# Side-chain edits in a minibinder against a SUKH-4 family immunity protein

The target is a SUKH-4 family immunity protein from Actinomadura.

Target sequence: MPRPNRPDNGRTTYSAATYPGDGRSMSNPPARLTAEAVDEVFPRGVVRPPAGAIPPGIKHRPTREFINGVGLPGEIRGRAAVIHEPADGGWQPLPDLWEEIREHDWTWTMPEHPEDWFYIGNIFGLGLLVIDGESGQVRFIPESEAGLFLLHKSVESLAYYMYAIERDGQKYSEAYAASIDKDPNDPRDKEGVFMEGGRALSAELYAFDPTPFVNDADEPWEDNGEGPWAWMIREISEGAWAE

Starting binder sequence: MDERFRAIIERAAELGGKARPYLAELKAYLKENPEFREELKAFLKENRRDYIREHRGGEEAAAFRQVAYQVR

All structures and binding outcomes described here are computed, and none comes from an experiment.

## Helix 3 and the helices before it

The first design changes binder Ala28 to Glu and Ile52 to Ala, and is predicted to bind worse than the starting template. Ala28, in helix 2, has no lasting target contact, whereas Ile52, in helix 3, rests against target Glu235 and Ala240. The variant cannot be placed reliably. Lost packing at position 52 is a plausible cause, though the edits are not separated.

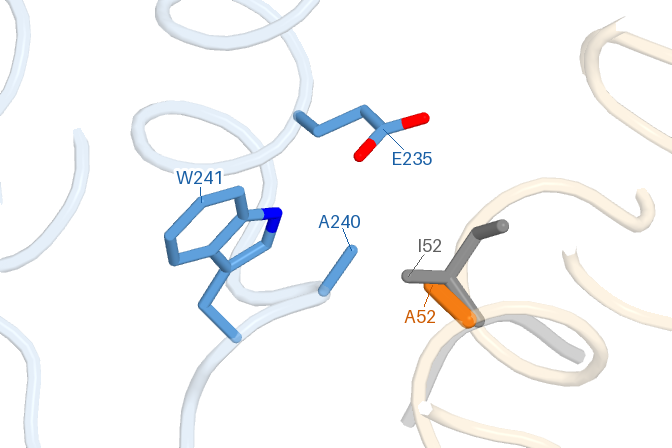
Ile52 to Ala, with the old side chain gray, the new one orange and target Glu235, Ala240 and Trp241 blue. These views use one predicted model apiece and draw its polar contacts as dashes; only those that persist from model to model count as bonds in the text.

Arg4 to Ile, in binder helix 1, is predicted to boost binding, and this design becomes the template. Neither side chain engages the target, and binder Gln66 stops packing against target Glu143, so the contacts do not explain the gain.

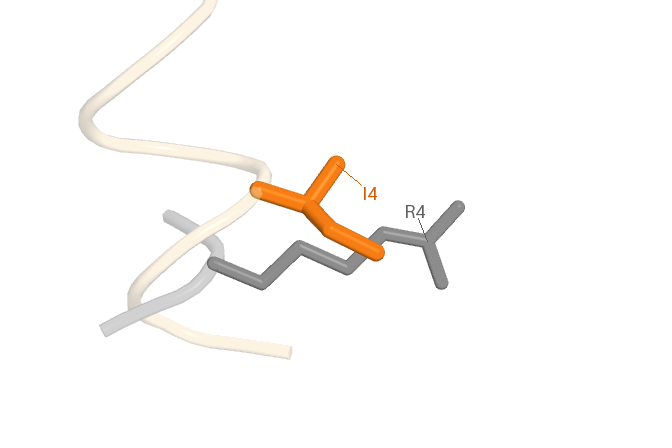
Arg4 to Ile, with no target residue near enough to draw.

Changing Arg48 to Glu and Ile52 to Tyr, both in helix 3, is computed to be unfavorable. Arg48 pairs with target Glu238 while lying near the like-charged Arg234. Glu48 pairs with Arg234 instead and touches Ala240, but faces the target's acidic Glu235 and Glu238. Tyr52 keeps the isoleucine's packing partners and adds a hydrogen bond to Glu235. Nearby, binder Arg49 switches from target Glu191 to Glu174, and binder Arg53 loses Glu174 and Ala240. Repulsion and this rearrangement may outweigh the new bonds.

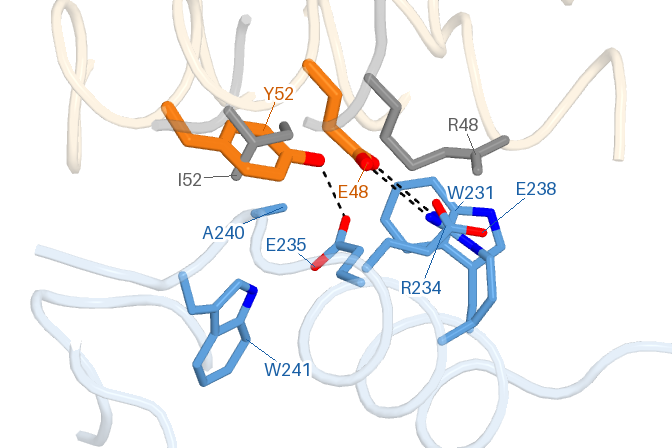
Arg48 to Glu and Ile52 to Tyr, beside target Arg234, Glu235, Glu238 and Ala240.

Ala19 to Asn, in helix 2, leaves predicted binding essentially unchanged, and the template stays. Neither residue holds a target contact. Elsewhere, binder Gly57 loses its backbone hydrogen bond to target Gly78, and binder Arg65 its packing against Leu126, at no evident cost.

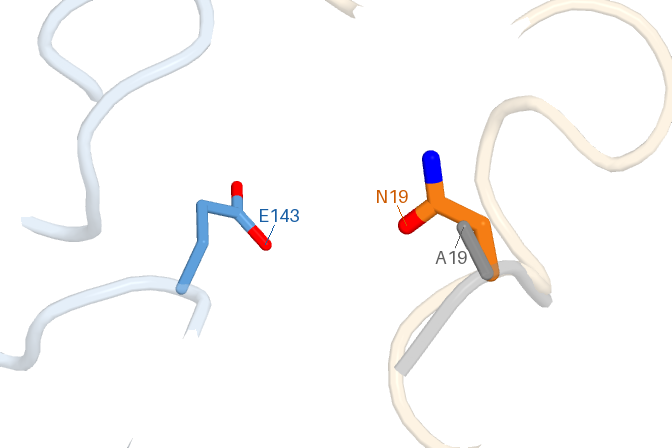
Ala19 to Asn, shown with target Glu143.

With Arg20 to Met and Arg48 to Asp, the binder is predicted to bind much more weakly. In the template, Arg20 of helix 2 lies against target Ile101, hydrogen-bonds to the backbone of Pro142 and Glu143, and forms a salt bridge with Glu143. Methionine cannot supply those polar bonds, and aspartate would put a negative charge near target Glu238. Either edit could explain why no dependable bound arrangement emerges.

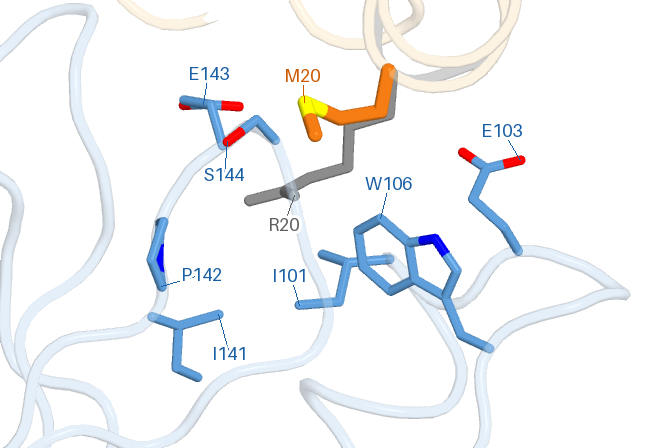
Arg20 to Met, overlaid on the template's pose near target Ile101, Pro142 and Glu143.

## The contact faces of helices 3 and 4

Ala61 to Val, in binder helix 4, is predicted to diminish binding. Ala61 makes no persistent target contact and the variant's placement is uncertain, so contacts offer no explanation. One possibility is that β-branched valine suits the helix less well than alanine.

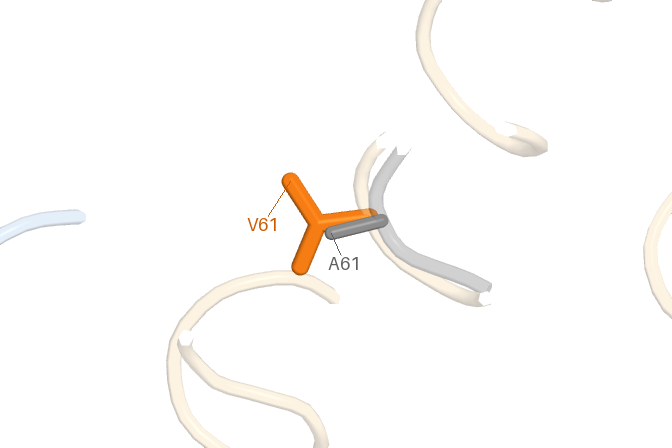
Ala61 to Val, with no target residue within drawing range.

The pair Arg49 to Trp and Arg72 to Leu is computed to be strongly unfavorable. Arg49, in helix 3, bridges to target Glu191 and hydrogen-bonds to the Glu238 backbone, while the binder's terminal Arg72 leans on target Trp231. The variant has no well-defined binding mode. Removing positive charges that face an acidic surface is a likely reason, though neither edit can be singled out.

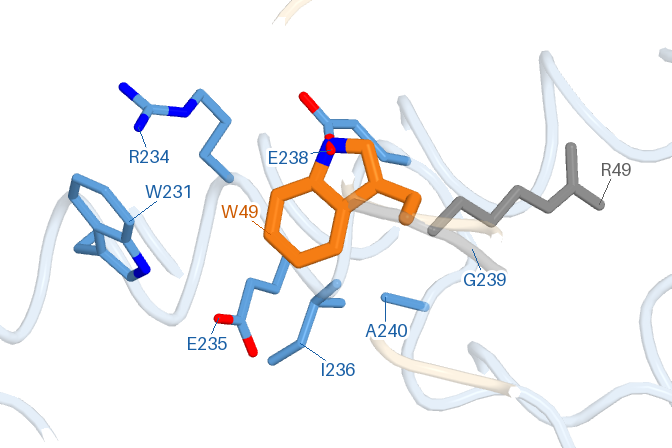
Arg49 to Trp, overlaid on the template's pose beside target Glu238, Gly239 and Ala240.

A design carrying Arg48 to Glu and Arg53 to Leu is predicted to bind worse. These helix 3 arginines pair with target Glu238 and Glu174, respectively, and Arg53 also lies against Ala240. The new contacts cannot be assigned with confidence, but neither replacement can form a salt bridge with a glutamate, which may account for the decline.

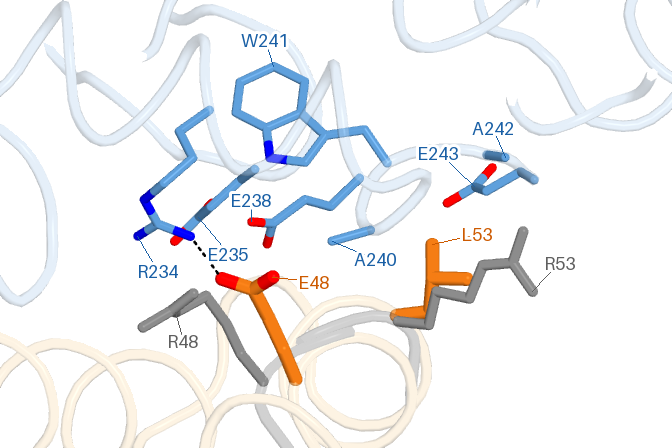
Arg48 to Glu and Arg53 to Leu, with target Arg234, Glu238, Ala240 and Ala242.

Together, Pro21 to Ala, Ala62 to Pro and Tyr69 to Arg are predicted to diminish binding sharply. Pro21 in helix 2 touches target Glu103. In helix 4, Ala62 meets target Phe124, and Tyr69 covers Leu126 and Trp231. The variant does not settle into a credible pose. Proline could distort helix 4, and arginine could fit the hydrophobic patch less well than an aromatic ring, but each edit's share is unknown.

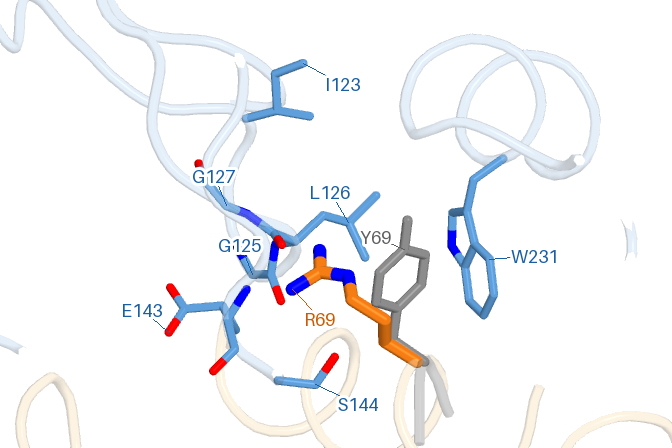
Tyr69 to Arg, overlaid on the template's pose near target Leu126, Glu143 and Trp231.

Binder Arg49 to Lys is computed to be unfavorable, although it preserves the charge. The variant's position on the target becomes uncertain. This suggests that charge alone is insufficient: arginine's longer reach and broad guanidinium group may be needed to engage both target Glu191 and the Glu238 backbone.

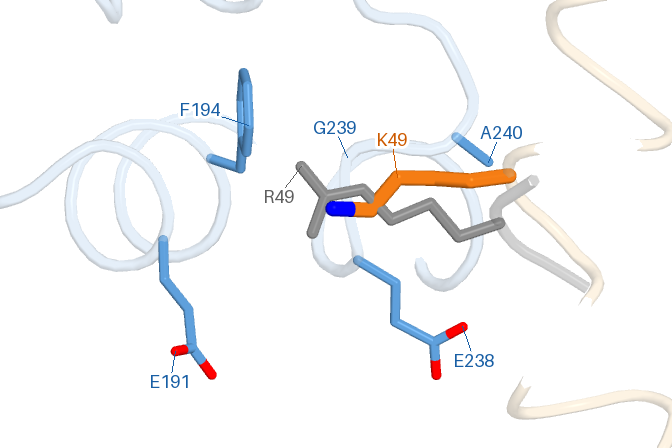
Arg49 to Lys, among target Glu191, Phe194, Glu238 and Ala240.

After the edit Ile52 to Met, the binder is predicted to bind more weakly. Methionine keeps contact with target Ala240 but loses Glu235, and new packing of binder Arg20 and Pro21 against target His104 does not compensate. Compact, branched isoleucine seems to fit this spot better than a flexible chain that is also hydrophobic.

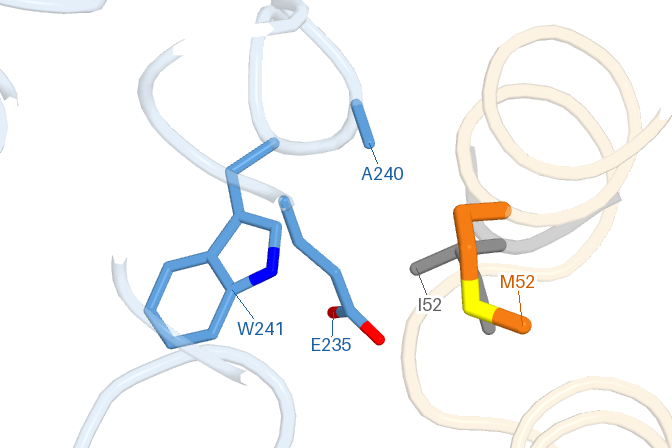
Ile52 to Met, next to target Glu235, Ala240 and Trp241.

## The target's Trp231 helix and the binder's loops

Combining Ala19 to Asn with Ala68 to Glu is predicted to boost binding greatly, and both edits enter the template. Glu68, in helix 4, retains alanine's packing against target Trp231 and adds a salt bridge to Arg234, a basic residue on a largely acidic surface. Binder Arg48 also gains packing against target Glu238. Asn19 still makes no regular contact and was neutral alone, so the gain probably comes from Glu68.

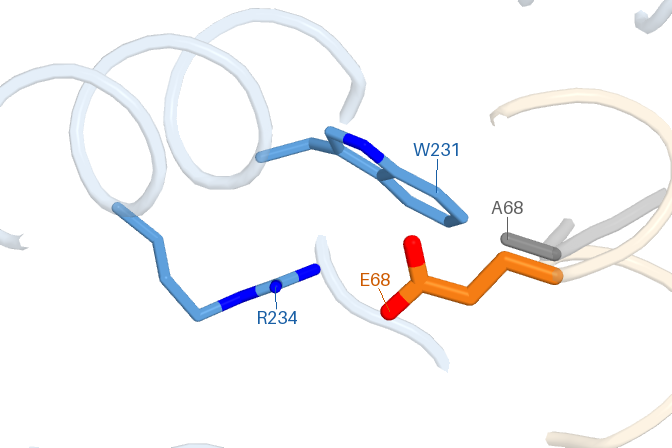
Ala68 to Glu, with target Trp231 and Arg234.

A design with Ile52 to Asp and Gly58 to Ala is predicted to bind far worse. Asp52 gives up the packing against target Glu235 and Ala240, while loop position 58 only grazes Phe124 before and after. The binder shifts, and its Arg48 loses target Glu238. Its Arg20, Leu23 and Lys27 pick up target Pro142, Ser144 and Glu145, respectively. A carboxylate near Glu235 plausibly pushes helix 3 away, although Ala58 may contribute.

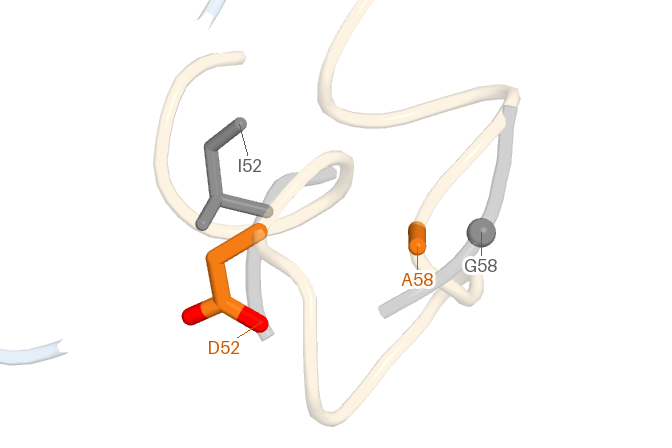
Ile52 to Asp and Gly58 to Ala, with the old binder overlaid on the new pose and no target residue near enough to draw.

Arg65 to Ile, in helix 4, is computed to be highly unfavorable. The arginine stretches along target Gly125, Leu126 and Met232, hydrogen-bonds to the Phe124 backbone and pairs with Glu235. With isoleucine, no trustworthy complex is obtained. The site appears to need both a long aliphatic stem and a charged, hydrogen-bonding tip.

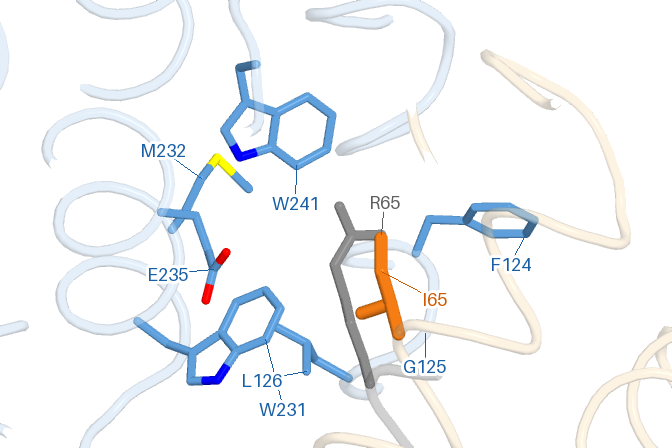
Arg65 to Ile, surrounded by target Phe124, Gly125, Leu126, Met232 and Glu235.

Ile52 to Glu together with Arg72 to His is predicted to diminish binding severely. In this template, Arg72 pairs with target Glu222, bonds to the Glu226 backbone and lies against Gly225 and Trp231. Shorter, mostly neutral histidine is unlikely to do the same, and Glu52 would bring an acid toward target Glu235. The variant's pose is unresolved, and either edit may be responsible.

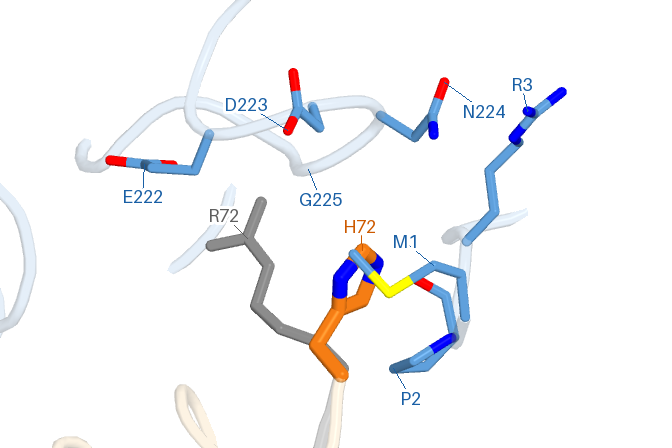
Arg72 to His, overlaid on the template's pose near target Glu222, Asp223, Asn224 and Gly225.

With Gly16 to Ala, Glu39 to Ser and Gly58 to Asp, the design is predicted to bind more tightly and becomes the template. Loop position 16 and helix 3 position 39 hold no target contact, and Asp58, like the glycine, merely brushes target Phe124. Binder Arg20 gains packing against target Ile101, while Arg48 loses its packing against Glu238. These small changes do not clearly explain the gain. Replacing glycines might stiffen the loops, but no edit is isolated.

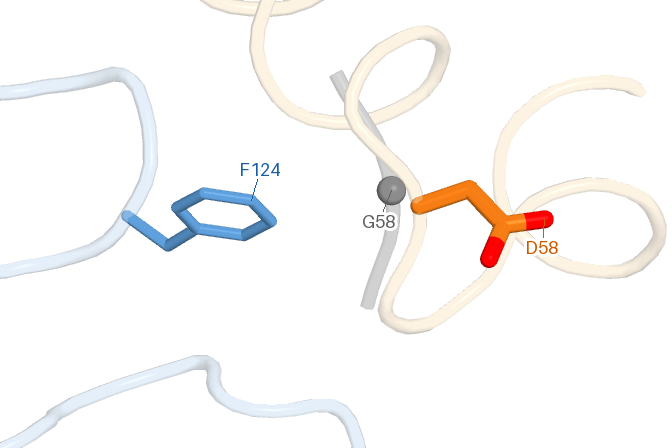
Gly58 to Asp, beside target Phe124.

## The interface as a whole

This last template is the best design and is predicted to bind far better than the start. It carries Arg4 to Ile, Gly16 to Ala, Ala19 to Asn, Glu39 to Ser, Gly58 to Asp and Ala68 to Glu.

Final binder sequence: MDEIFRAIIERAAELAGKNRPYLAELKAYLKENPEFRESLKAFLKENRRDYIREHRGDEEAAAFRQVEYQVR

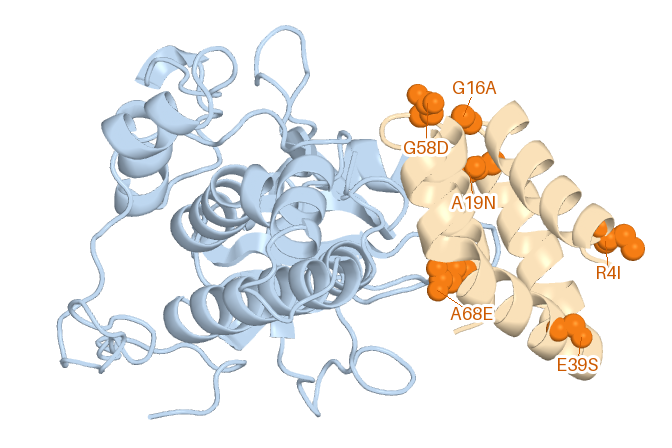
The final complex, with the target pale blue, the binder pale orange and side chains that differ from the start as orange spheres.

The predictions favor a binder that meets this acidic surface with arginines. Binder Arg20, Arg48, Arg53, Arg56 and Arg65 pair with target Glu143, Glu238, Glu174, Glu243 and Glu235, respectively. Binder Arg49 lies along target Glu238 to Ala240, and Arg72 reaches Glu226 and Trp231. Single edits support arginine most directly at positions 65 and 49. The favored place for an acidic contact is position 68, where glutamate reaches target Arg234.

For packing, the predictions favor isoleucine at 52, against target Glu235 and Ala240. With less direct evidence, they favor keeping small Ala62 against target Phe124 and aromatic Tyr69 against Trp231. They disfavor lysine at 49, methionine at 52, valine at 61 and isoleucine at 65. Acids at 48 or 52 and proline within helix 4, seen only in combined edits, also accompany weaker predicted binding.